Substitutions in an antibody Fv modelled against a Campylobacter colicin immunity domain-containing protein

The target's only histidine lies on a helix, in a site it shares with aromatic side chains and several glutamates. The target was a colicin immunity domain-containing protein from Campylobacter, possibly a single domain of it, and the binder was an antibody Fv. All structures and binding outcomes here were computed, not measured.

Target sequence: MMILLNTINGSSFVIYNNFLTLMKDFANDKIDASTYQTQFFKLLHKNDGFFNNYYDVMQSLFYDVEEYCPIKELRNAGEIDEIALKNSTINTLNQIKP

Starting Fv: VH: EVQLQQSGAELVKPGASVKLSCKASGYTYKYYLMHWVKQRPGRGLEWIGRINTFFGRAKYNLKFKSKATLTVDKPSSTAYMQLSSLTSEDSAVYYCARFDFDDDGPLHYWGQGTTLTVSS VL: QAVVTQESALTTSPGETVTLTCRSSTGAVTNSYDLNWVQEKPRHLFTGLIGGTSNRAPGVPARFSGSLIGNKAALTITGAQTEDEAIYFCALNVSLYSVFGGGTKLTVL

The predicted pose of the binder on its target:
Amino acid sequence: MMILLNTINGSSFVIYNNFLTLMKDFANDKIDASTYQTQFFKLLHKNDGFFNNYYDVMQSLFYDVEEYCPIKELRNAGEIDEIALKNSTINTLNQIKP
Amino acid sequence: EVQLQQSGAELVKPGASVKLSCKASGYTYKYYLMHWVKQRPGRGLEWIGRINTFFGRAKYNLKFKSKATLTVDKPSSTAYMQLSSLTSEDSAVYYCARFDFDDDGPLHYWGQGTTLTVSS
Amino acid sequence: QAVVTQESALTTSPGETVTLTCRSSTGAVTNSYDLNWVQEKPRHLFTGLIGGTSNRAPGVPARFSGSLIGNKAALTITGAQTEDEAIYFCALNVSLYSVFGGGTKLTVL
Repeated sequence: MMILLNTINGSSFVIYNNFLTLMKDFANDKIDASTYQTQFFKLLHKNDGFFNNYYDVMQSLFYDVEEYCPIKELRNAGEIDEIALKNSTINTLNQIKP
Repeated sequence: EVQLQQSGAELVKPGASVKLSCKASGYTYKYYLMHWVKQRPGRGLEWIGRINTFFGRAKYNLKFKSKATLTVDKPSSTAYMQLSSLTSEDSAVYYCARFDFDDDGPLHYWGQGTTLTVSS
Repeated sequence: QAVVTQESALTTSPGETVTLTCRSSTGAVTNSYDLNWVQEKPRHLFTGLIGGTSNRAPGVPARFSGSLIGNKAALTITGAQTEDEAIYFCALNVSLYSVFGGGTKLTVL
């Protein structure tokens, strides 16, 4: 009975709009990159149906969010800063708008 | 409850490779990180790397990038770490630890450890 | 690069309050870092206690609390018990990487 609660609350359209809101908030500087990264993966973790429905549309953004490192001294080659993450987020928003 | 079951102790010769496993069981979400950690006496804990269990993408501590290879098998919920070109410096206890993206406890679940002994 | 520093050992008594600290060489510990506290008991029994700097993991006793004090992360045990004798590791999580401190051996006499 209770097994389905996350699935019911995680409808694909609601989850997609939650990601859009999060992306817009970051793009408009309402949240910082560390908050964006944390909340992005919390949404993804809770809503595994999202993987099945939107994987191809958002794959490169998922990777860029993983590649973000806020501390320069810990940042490896290929990892990105807040500016690159914001550009990736804006570019993704532009690709998925009708 | 999530439990992590690691493979048994290994005794291997220098120059060989070994593949350690970590099987997750219990009710779980598909998207989480599996971390691998090395413990030697008096050396504390060393983070080896982590793998995204859904995408299969791994990130490594640069110290271990040429030593360790992380993979996952999603159907069996099993993460693997292969250690290559073994030397006595690789003798240690190796742990897997699960990182969930929630507020309550990233790295909450740890495996029991696998002892690796590299001996000529 | 990043070094996470902890007290090597602390001694307390049952019923006392004890605070363990964790400092990063990359600067002041802030809410932008995800700090974890992990307990190691004998026979390599590892348990995550605190994540997100202050969030207690499920089943962890309420006497354990995490906080920021000045430039450091802190694990406070309010009313220490003999079973709290263990090694406590701080882990700094940055962009899904982890850096462990050297561990603090807590003795409860």

Numbering runs sequentially along each chain. Binder residues are marked heavy or light, and unmarked residues belong to the target. Each step modified the baseline, the best design up to that point, and was compared with it.

Step 1. Adding light Y97R to the binder, in CDR-L3, should make binding much tighter. The tyrosine had packed against and hydrogen-bonded to E79, in a target loop. Arginine formed a salt bridge with E79 and a hydrogen bond to the L74 backbone, while the heavy chain gained packing on F62 and Q59. A long, positive side chain probably suited this acidic spot better than a neutral ring. The variant became the baseline.

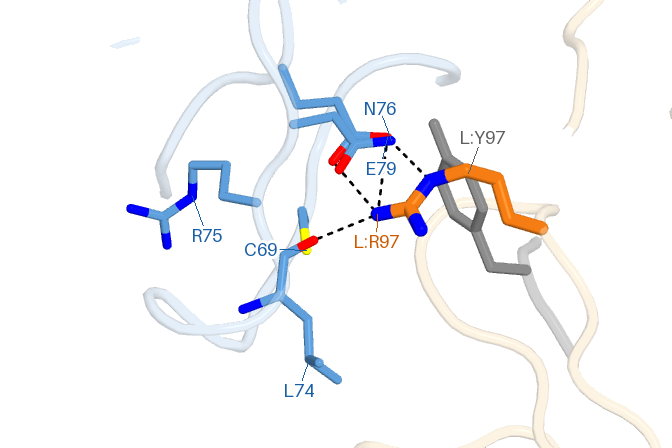
Light Y97R near target L74 and E79, with the old side chain in gray, the new one in orange and target residues in blue. The close-ups each come from a single predicted structure, whose polar contacts are dashed; a bond that most other predictions lack is treated as absent in the text.

Step 2. With heavy Y29S, in CDR-H1, predicted binding was essentially unchanged. The tyrosine had rested on H45, which serine only grazed, and light S32 and light Y33 lost contacts with I71 and L74, respectively. The ring's contact with H45 therefore appeared dispensable. The baseline was retained.

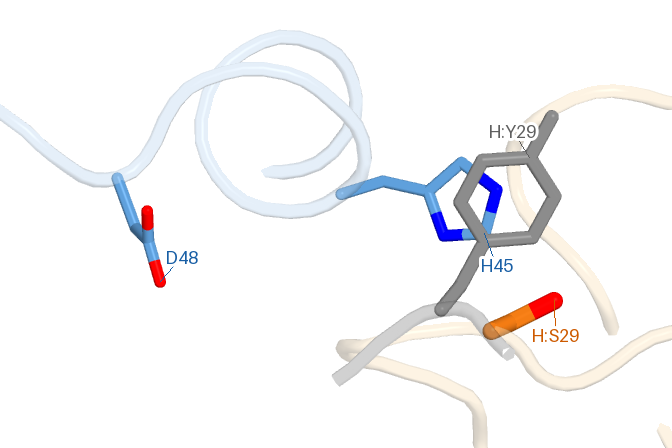
Heavy Y29S beside target H45 and D48.

Step 3. Under heavy F54H (CDR-H2) and light S32F (CDR-L1), modelled binding was impaired. Heavy F54 had only brushed L44, and histidine made no steady contact. Light F32 packed on L74, whereas the serine had packed on I71, and light Y33 also lost I71. Reduced coverage of that hydrophobic loop residue may have mattered, but neither substitution was isolated. Both were discarded.

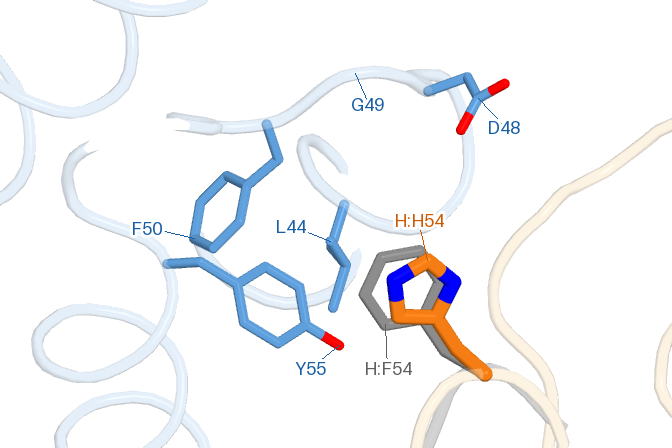
Heavy F54H with target L44, F50 and Y55.

Step 4. Introducing heavy R57Y, in CDR-H2, should leave binding about the same. Arginine had formed salt bridges with E66 and E67 and a hydrogen bond to the Y63 backbone. Tyrosine instead packed on F62 and Y63 and hydrogen-bonded to Q59. Aromatic packing along this helix apparently offset the lost charge pairs. The arginine stayed.

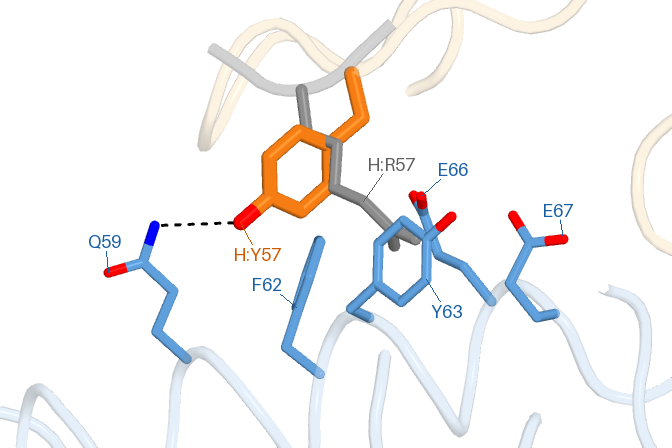
Heavy R57Y among target Q59, F62, Y63, E66 and E67.

Step 5. After light V94I, S95G and L96S, all in CDR-L3, predicted binding improved. Light I94 kept the valine's contact with L74 and added P70. Glycine gave up the serine's hydrogen bonds to E79 and the Y68 backbone. Light S96 exchanged the leucine's packing on F41 and E66 for hydrogen bonds to Q37 and the E66 backbone. The pose shifted, bringing heavy F101 onto F13 and light R56 to N9. Two smaller residues may have let the loop settle differently, although no single substitution could be credited. All three entered the baseline.

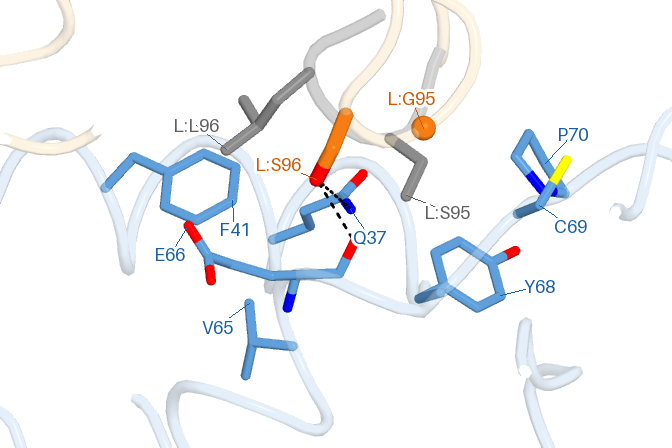
Light S95G and L96S near target Q37, E66 and Y68, with the old binder laid onto the new pose.

Step 6. Under heavy R50Q (CDR-H2), heavy D102S (CDR-H3) and light R56Y (CDR-L2), modelled binding was severely impaired. Heavy R50 had formed a salt bridge with E66 and light R56 a hydrogen bond to the N9 backbone, but neither replacement held a steady contact. Heavy S102 packed on H45 in a shifted pose, where the aspartate had merely skimmed F13 and I15. Losing both arginine contacts was a plausible cause, and the set was dropped.

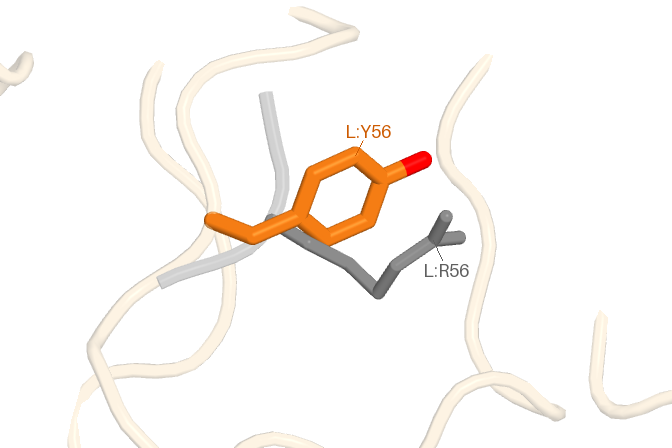
Light R56Y, with the old binder laid onto the new pose and no target residue close enough to be drawn.

Step 7. Combining heavy Y29I with light S96N should make binding much weaker. Isoleucine lost the tyrosine's contact with H45. Asparagine packed on F41 but made neither of the serine's hydrogen bonds, to Q37 and the E66 backbone. Since removing the heavy Y29 ring had been tolerated in step 2, suspicion fell on the light substitution, though it was not tested alone. Neither was kept.

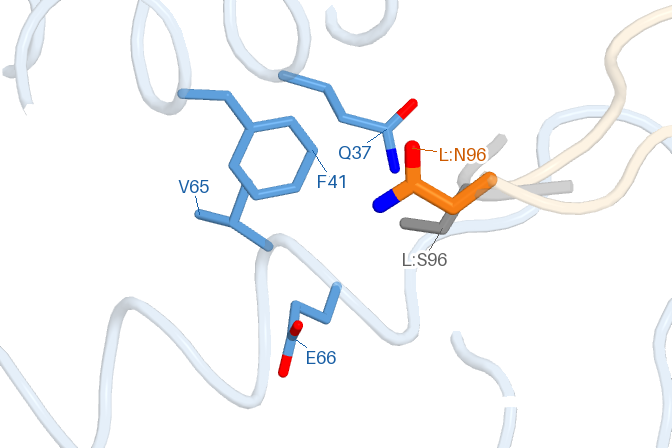
Light S96N with target Q37, F41 and E66.

Step 8. Following light S32G (CDR-L1) and light A57L (CDR-L2), predicted binding was reduced. The serine's hydrogen bond to D32 and the alanine's backbone hydrogen bond to N9 both disappeared. In the shifted pose, heavy R50 gained a salt bridge with E67, but heavy-chain packing on Y55, H45 and F13 was lost. These peripheral light residues may have helped orient the Fv. The baseline stood.

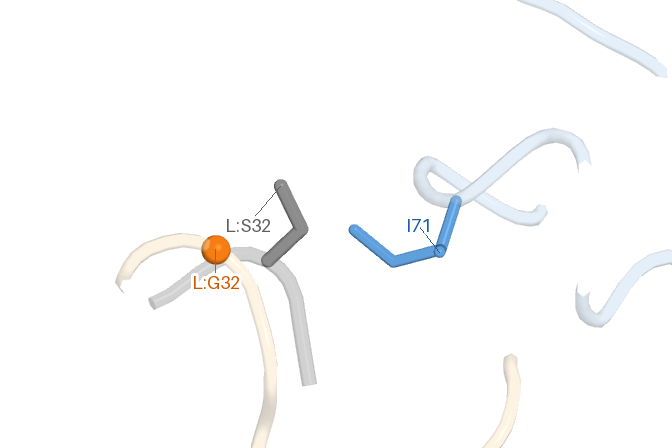
Light S32G near target I71, with the old binder laid onto the new pose.

Step 9. Under heavy L33V (CDR-H1) and heavy F55K (CDR-H2), modelled binding was sharply impaired. Valine, shorter than leucine, no longer reached F41. Heavy F55 had packed against F51, Y55, Q59, F62 and Y63. Lysine kept only the Y63 packing and hydrogen-bonded to target N52 and Q59, and the pose moved. Both substitutions removed hydrophobic contact from a largely aromatic surface, which probably explained the result. Both were set aside.

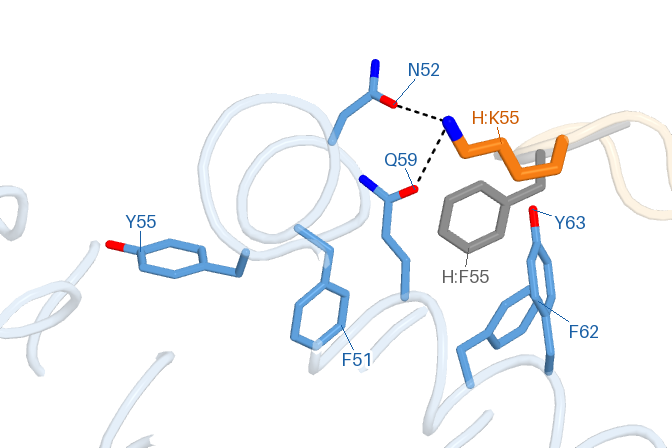
Heavy F55K among target F51, Y55, Q59, F62 and Y63.

Step 10. Adding heavy D103E (CDR-H3) and light R56G should weaken binding. The aspartate had formed a salt bridge with K46 and a backbone hydrogen bond to N6, whereas glutamate, despite its identical charge, scarcely reached K42. Glycine lost the arginine's hold on N9, and the pose shifted. Either loss could have been responsible, and the pair was not retained.

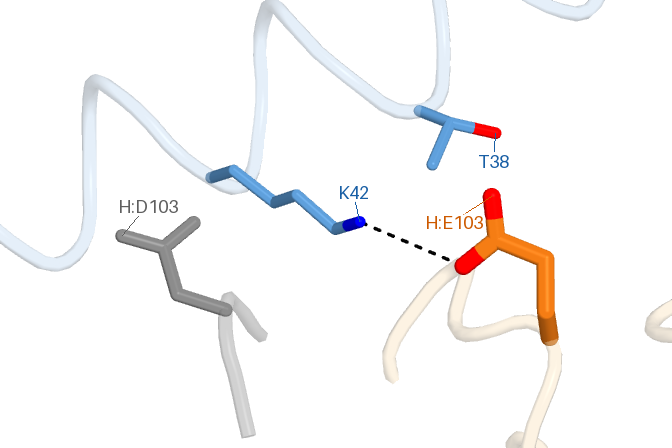
Heavy D103E near target T38 and K42, with the old binder laid onto the new pose.

Step 11. With heavy Y31T and heavy L33F, both in CDR-H1, predicted binding improved. Threonine preserved the tyrosine's backbone hydrogen bond to H45, replaced its packing on N47 with packing on L44 and D48, and hydrogen-bonded to D48 through both backbone and side chain. Heavy F33 contacted F41 and F62, where leucine had reached only F41. A small hydroxyl beside the acidic loop and a ring against two phenylalanines both seemed well matched, but their contributions were not separated. The pair joined the baseline.

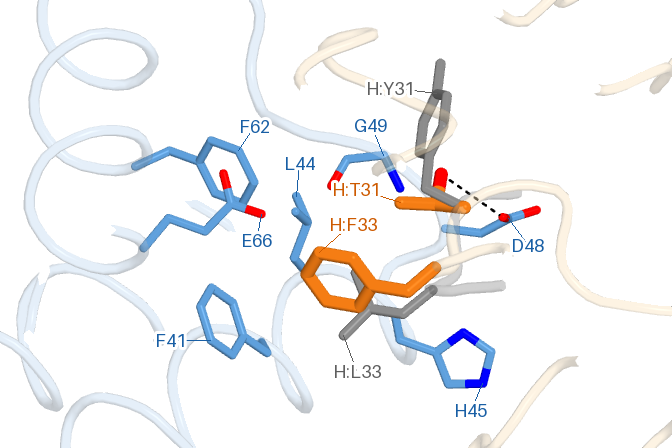
Heavy Y31T and L33F with target F41, L44, H45, D48 and F62.

Step 12. Under light G95L, modelled binding was strongly impaired. Glycine had sat in faint contact with Q37, Y68 and P70. Leucine packed on Q37, and heavy D100 lost its contact with H45. The contacts alone did not explain so large an effect; the loop may have lacked room for a branched side chain or needed a more flexible backbone. Glycine was kept.

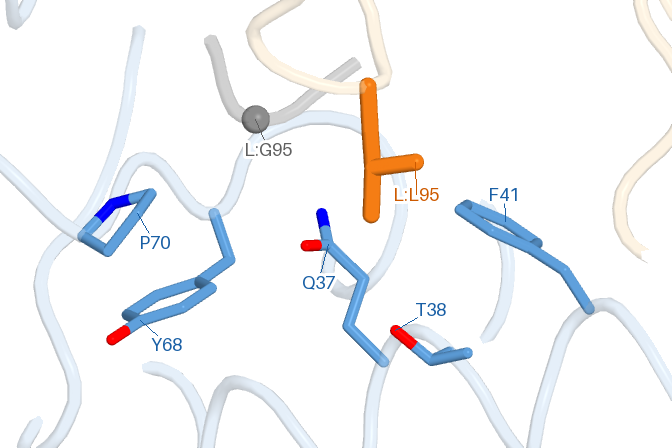
Light G95L near target Q37, Y68 and P70.

Step 13. Introducing heavy T31H and heavy F101E (CDR-H3) should make little difference to binding. Histidine packed on H45 but lacked the threonine's hydrogen bonds to H45 and D48. Heavy position 101 was barely engaged as either residue. New contacts, from heavy F33 and heavy N52 to H45 and from heavy F54 to L44, may have compensated. The baseline did not change.

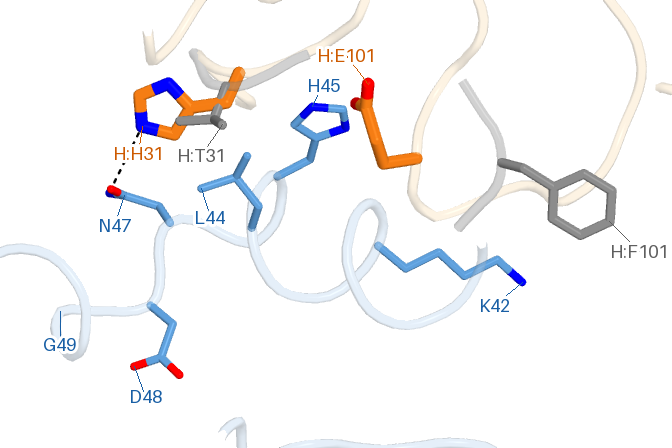
Heavy T31H and F101E near target K42, H45 and D48.

Step 14. After heavy K30T (CDR-H1), T31F and F101G, predicted binding was reduced. Heavy T30 lost the lysine's backbone hydrogen bond to D48. Heavy F31 packed on L44, H45 and F62 and kept the backbone bond to H45, but also released D48. Heavy position 101 remained marginal. Weaker attachment to D48 may have contributed, although step 13 had tolerated part of that loss. None of the three was carried forward.

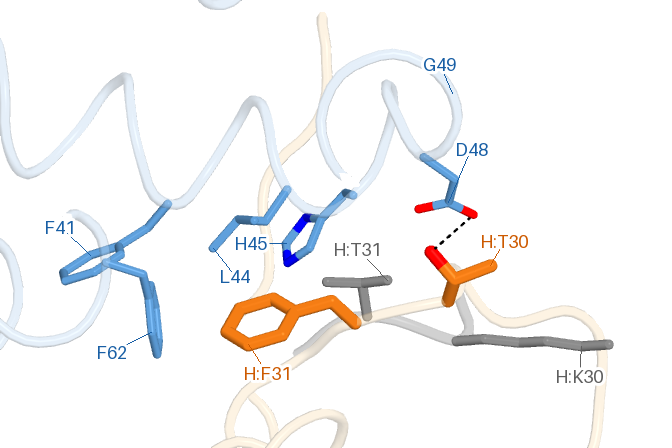
Heavy T31F and K30T with target L44, H45, D48 and F62.

Step 15. Under heavy F55D, light A28Y (CDR-L1) and light I94S, modelled binding was greatly impaired. No reliable pose emerged, so new contacts could not be assigned. Heavy F55 had packed on L44, Y55, Q59 and F62, and light I94 on L74, while light A28 had no steady partner. Replacing two hydrophobic contacts with short polar side chains was the likeliest explanation. The variant was discarded.

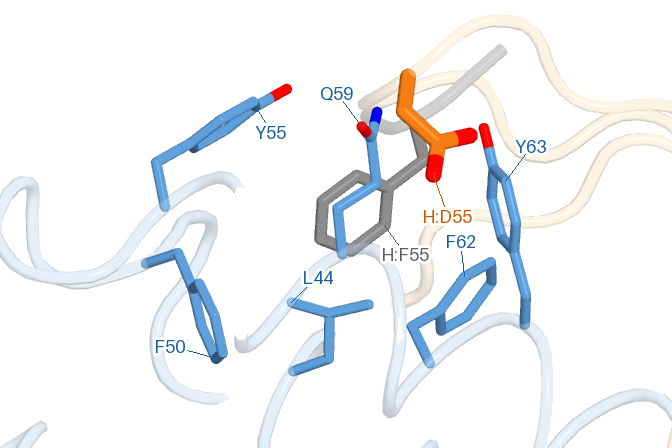
Heavy F55D near target L44, Y55, Q59 and F62, with the variant laid onto the earlier design's pose.

Step 16. Adding light S32T should leave binding roughly as it was. The serine made no steady contact in this baseline, and threonine packed on P70. One extra methyl group at the edge of the interface apparently counted for little. The serine remained.

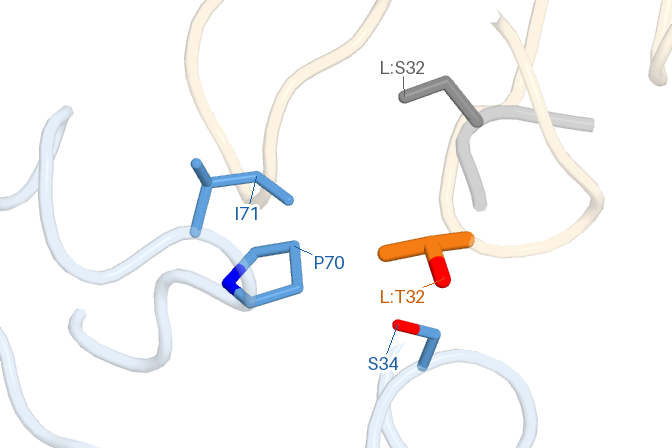
Light S32T near target P70 and I71, with the old binder laid onto the new pose.

Step 17. With heavy R57Y, now on the newer baseline, predicted binding was about unchanged. Tyrosine gave up the salt bridges with E66 and E67, but kept the arginine's packing on F62, Y63 and E67, added packing on E66 and hydrogen-bonded to E67. As in step 4, this aromatic and acidic stretch seemed to accept either chemistry. The baseline was kept.

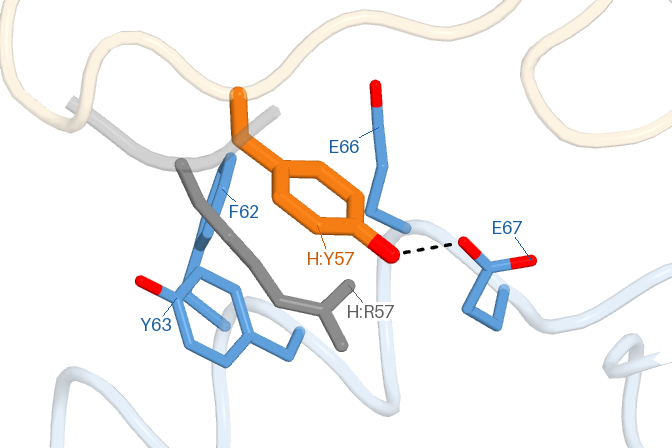
Heavy R57Y with target F62, Y63, E66 and E67.

The best design came from step 11 and carried heavy Y31T and L33F with light V94I, S95G, L96S and Y97R. Its interface was modelled with confidence, and it was predicted to bind far better than the starting Fv.

Final Fv: VH: EVQLQQSGAELVKPGASVKLSCKASGYTYKTYFMHWVKQRPGRGLEWIGRINTFFGRAKYNLKFKSKATLTVDKPSSTAYMQLSSLTSEDSAVYYCARFDFDDDGPLHYWGQGTTLTVSS VL: QAVVTQESALTTSPGETVTLTCRSSTGAVTNSYDLNWVQEKPRHLFTGLIGGTSNRAPGVPARFSGSLIGNKAALTITGAQTEDEAIYFCALNIGSRSVFGGGTKLTVL

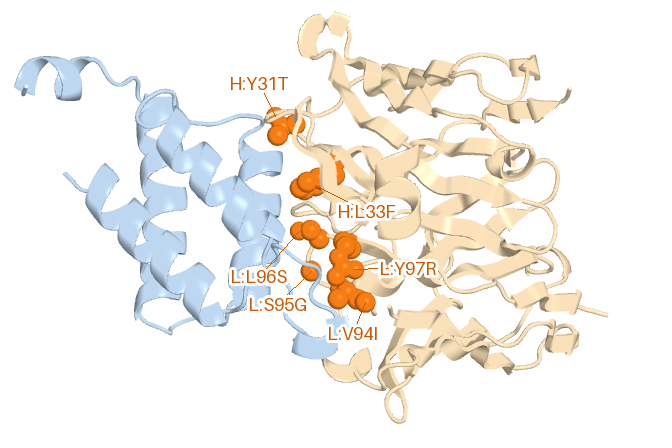
The final complex, with the target in pale blue, the binder in pale orange and side chains that differ from the start as orange spheres.

The predictions favored a binder that covered the target's aromatic surface and paired with the acidic residues beside it. The clearest single gain was arginine at light 97, against E79. Other charge pairs linked heavy R50 to E66, heavy K59 to E67 and E79, and heavy D103 to K46. Phenylalanines at heavy 33 and 55 covered F41, L44, Y55 and F62, and light I94 rested on L74. Small residues were favored at light 95 and 96, with glycine at the first and serine hydrogen-bonding at the second, and heavy T31 complemented D48. Most of these preferences were inferred from combined substitutions.

Heavy 57 accepted arginine or tyrosine, and serine at heavy 29 and threonine at light 32 were tolerated. The predictions argued directly against leucine at light 95. Less directly, they advised avoiding a charge at heavy 55, asparagine at light 96, and removal of the arginines at heavy 50 and light 56.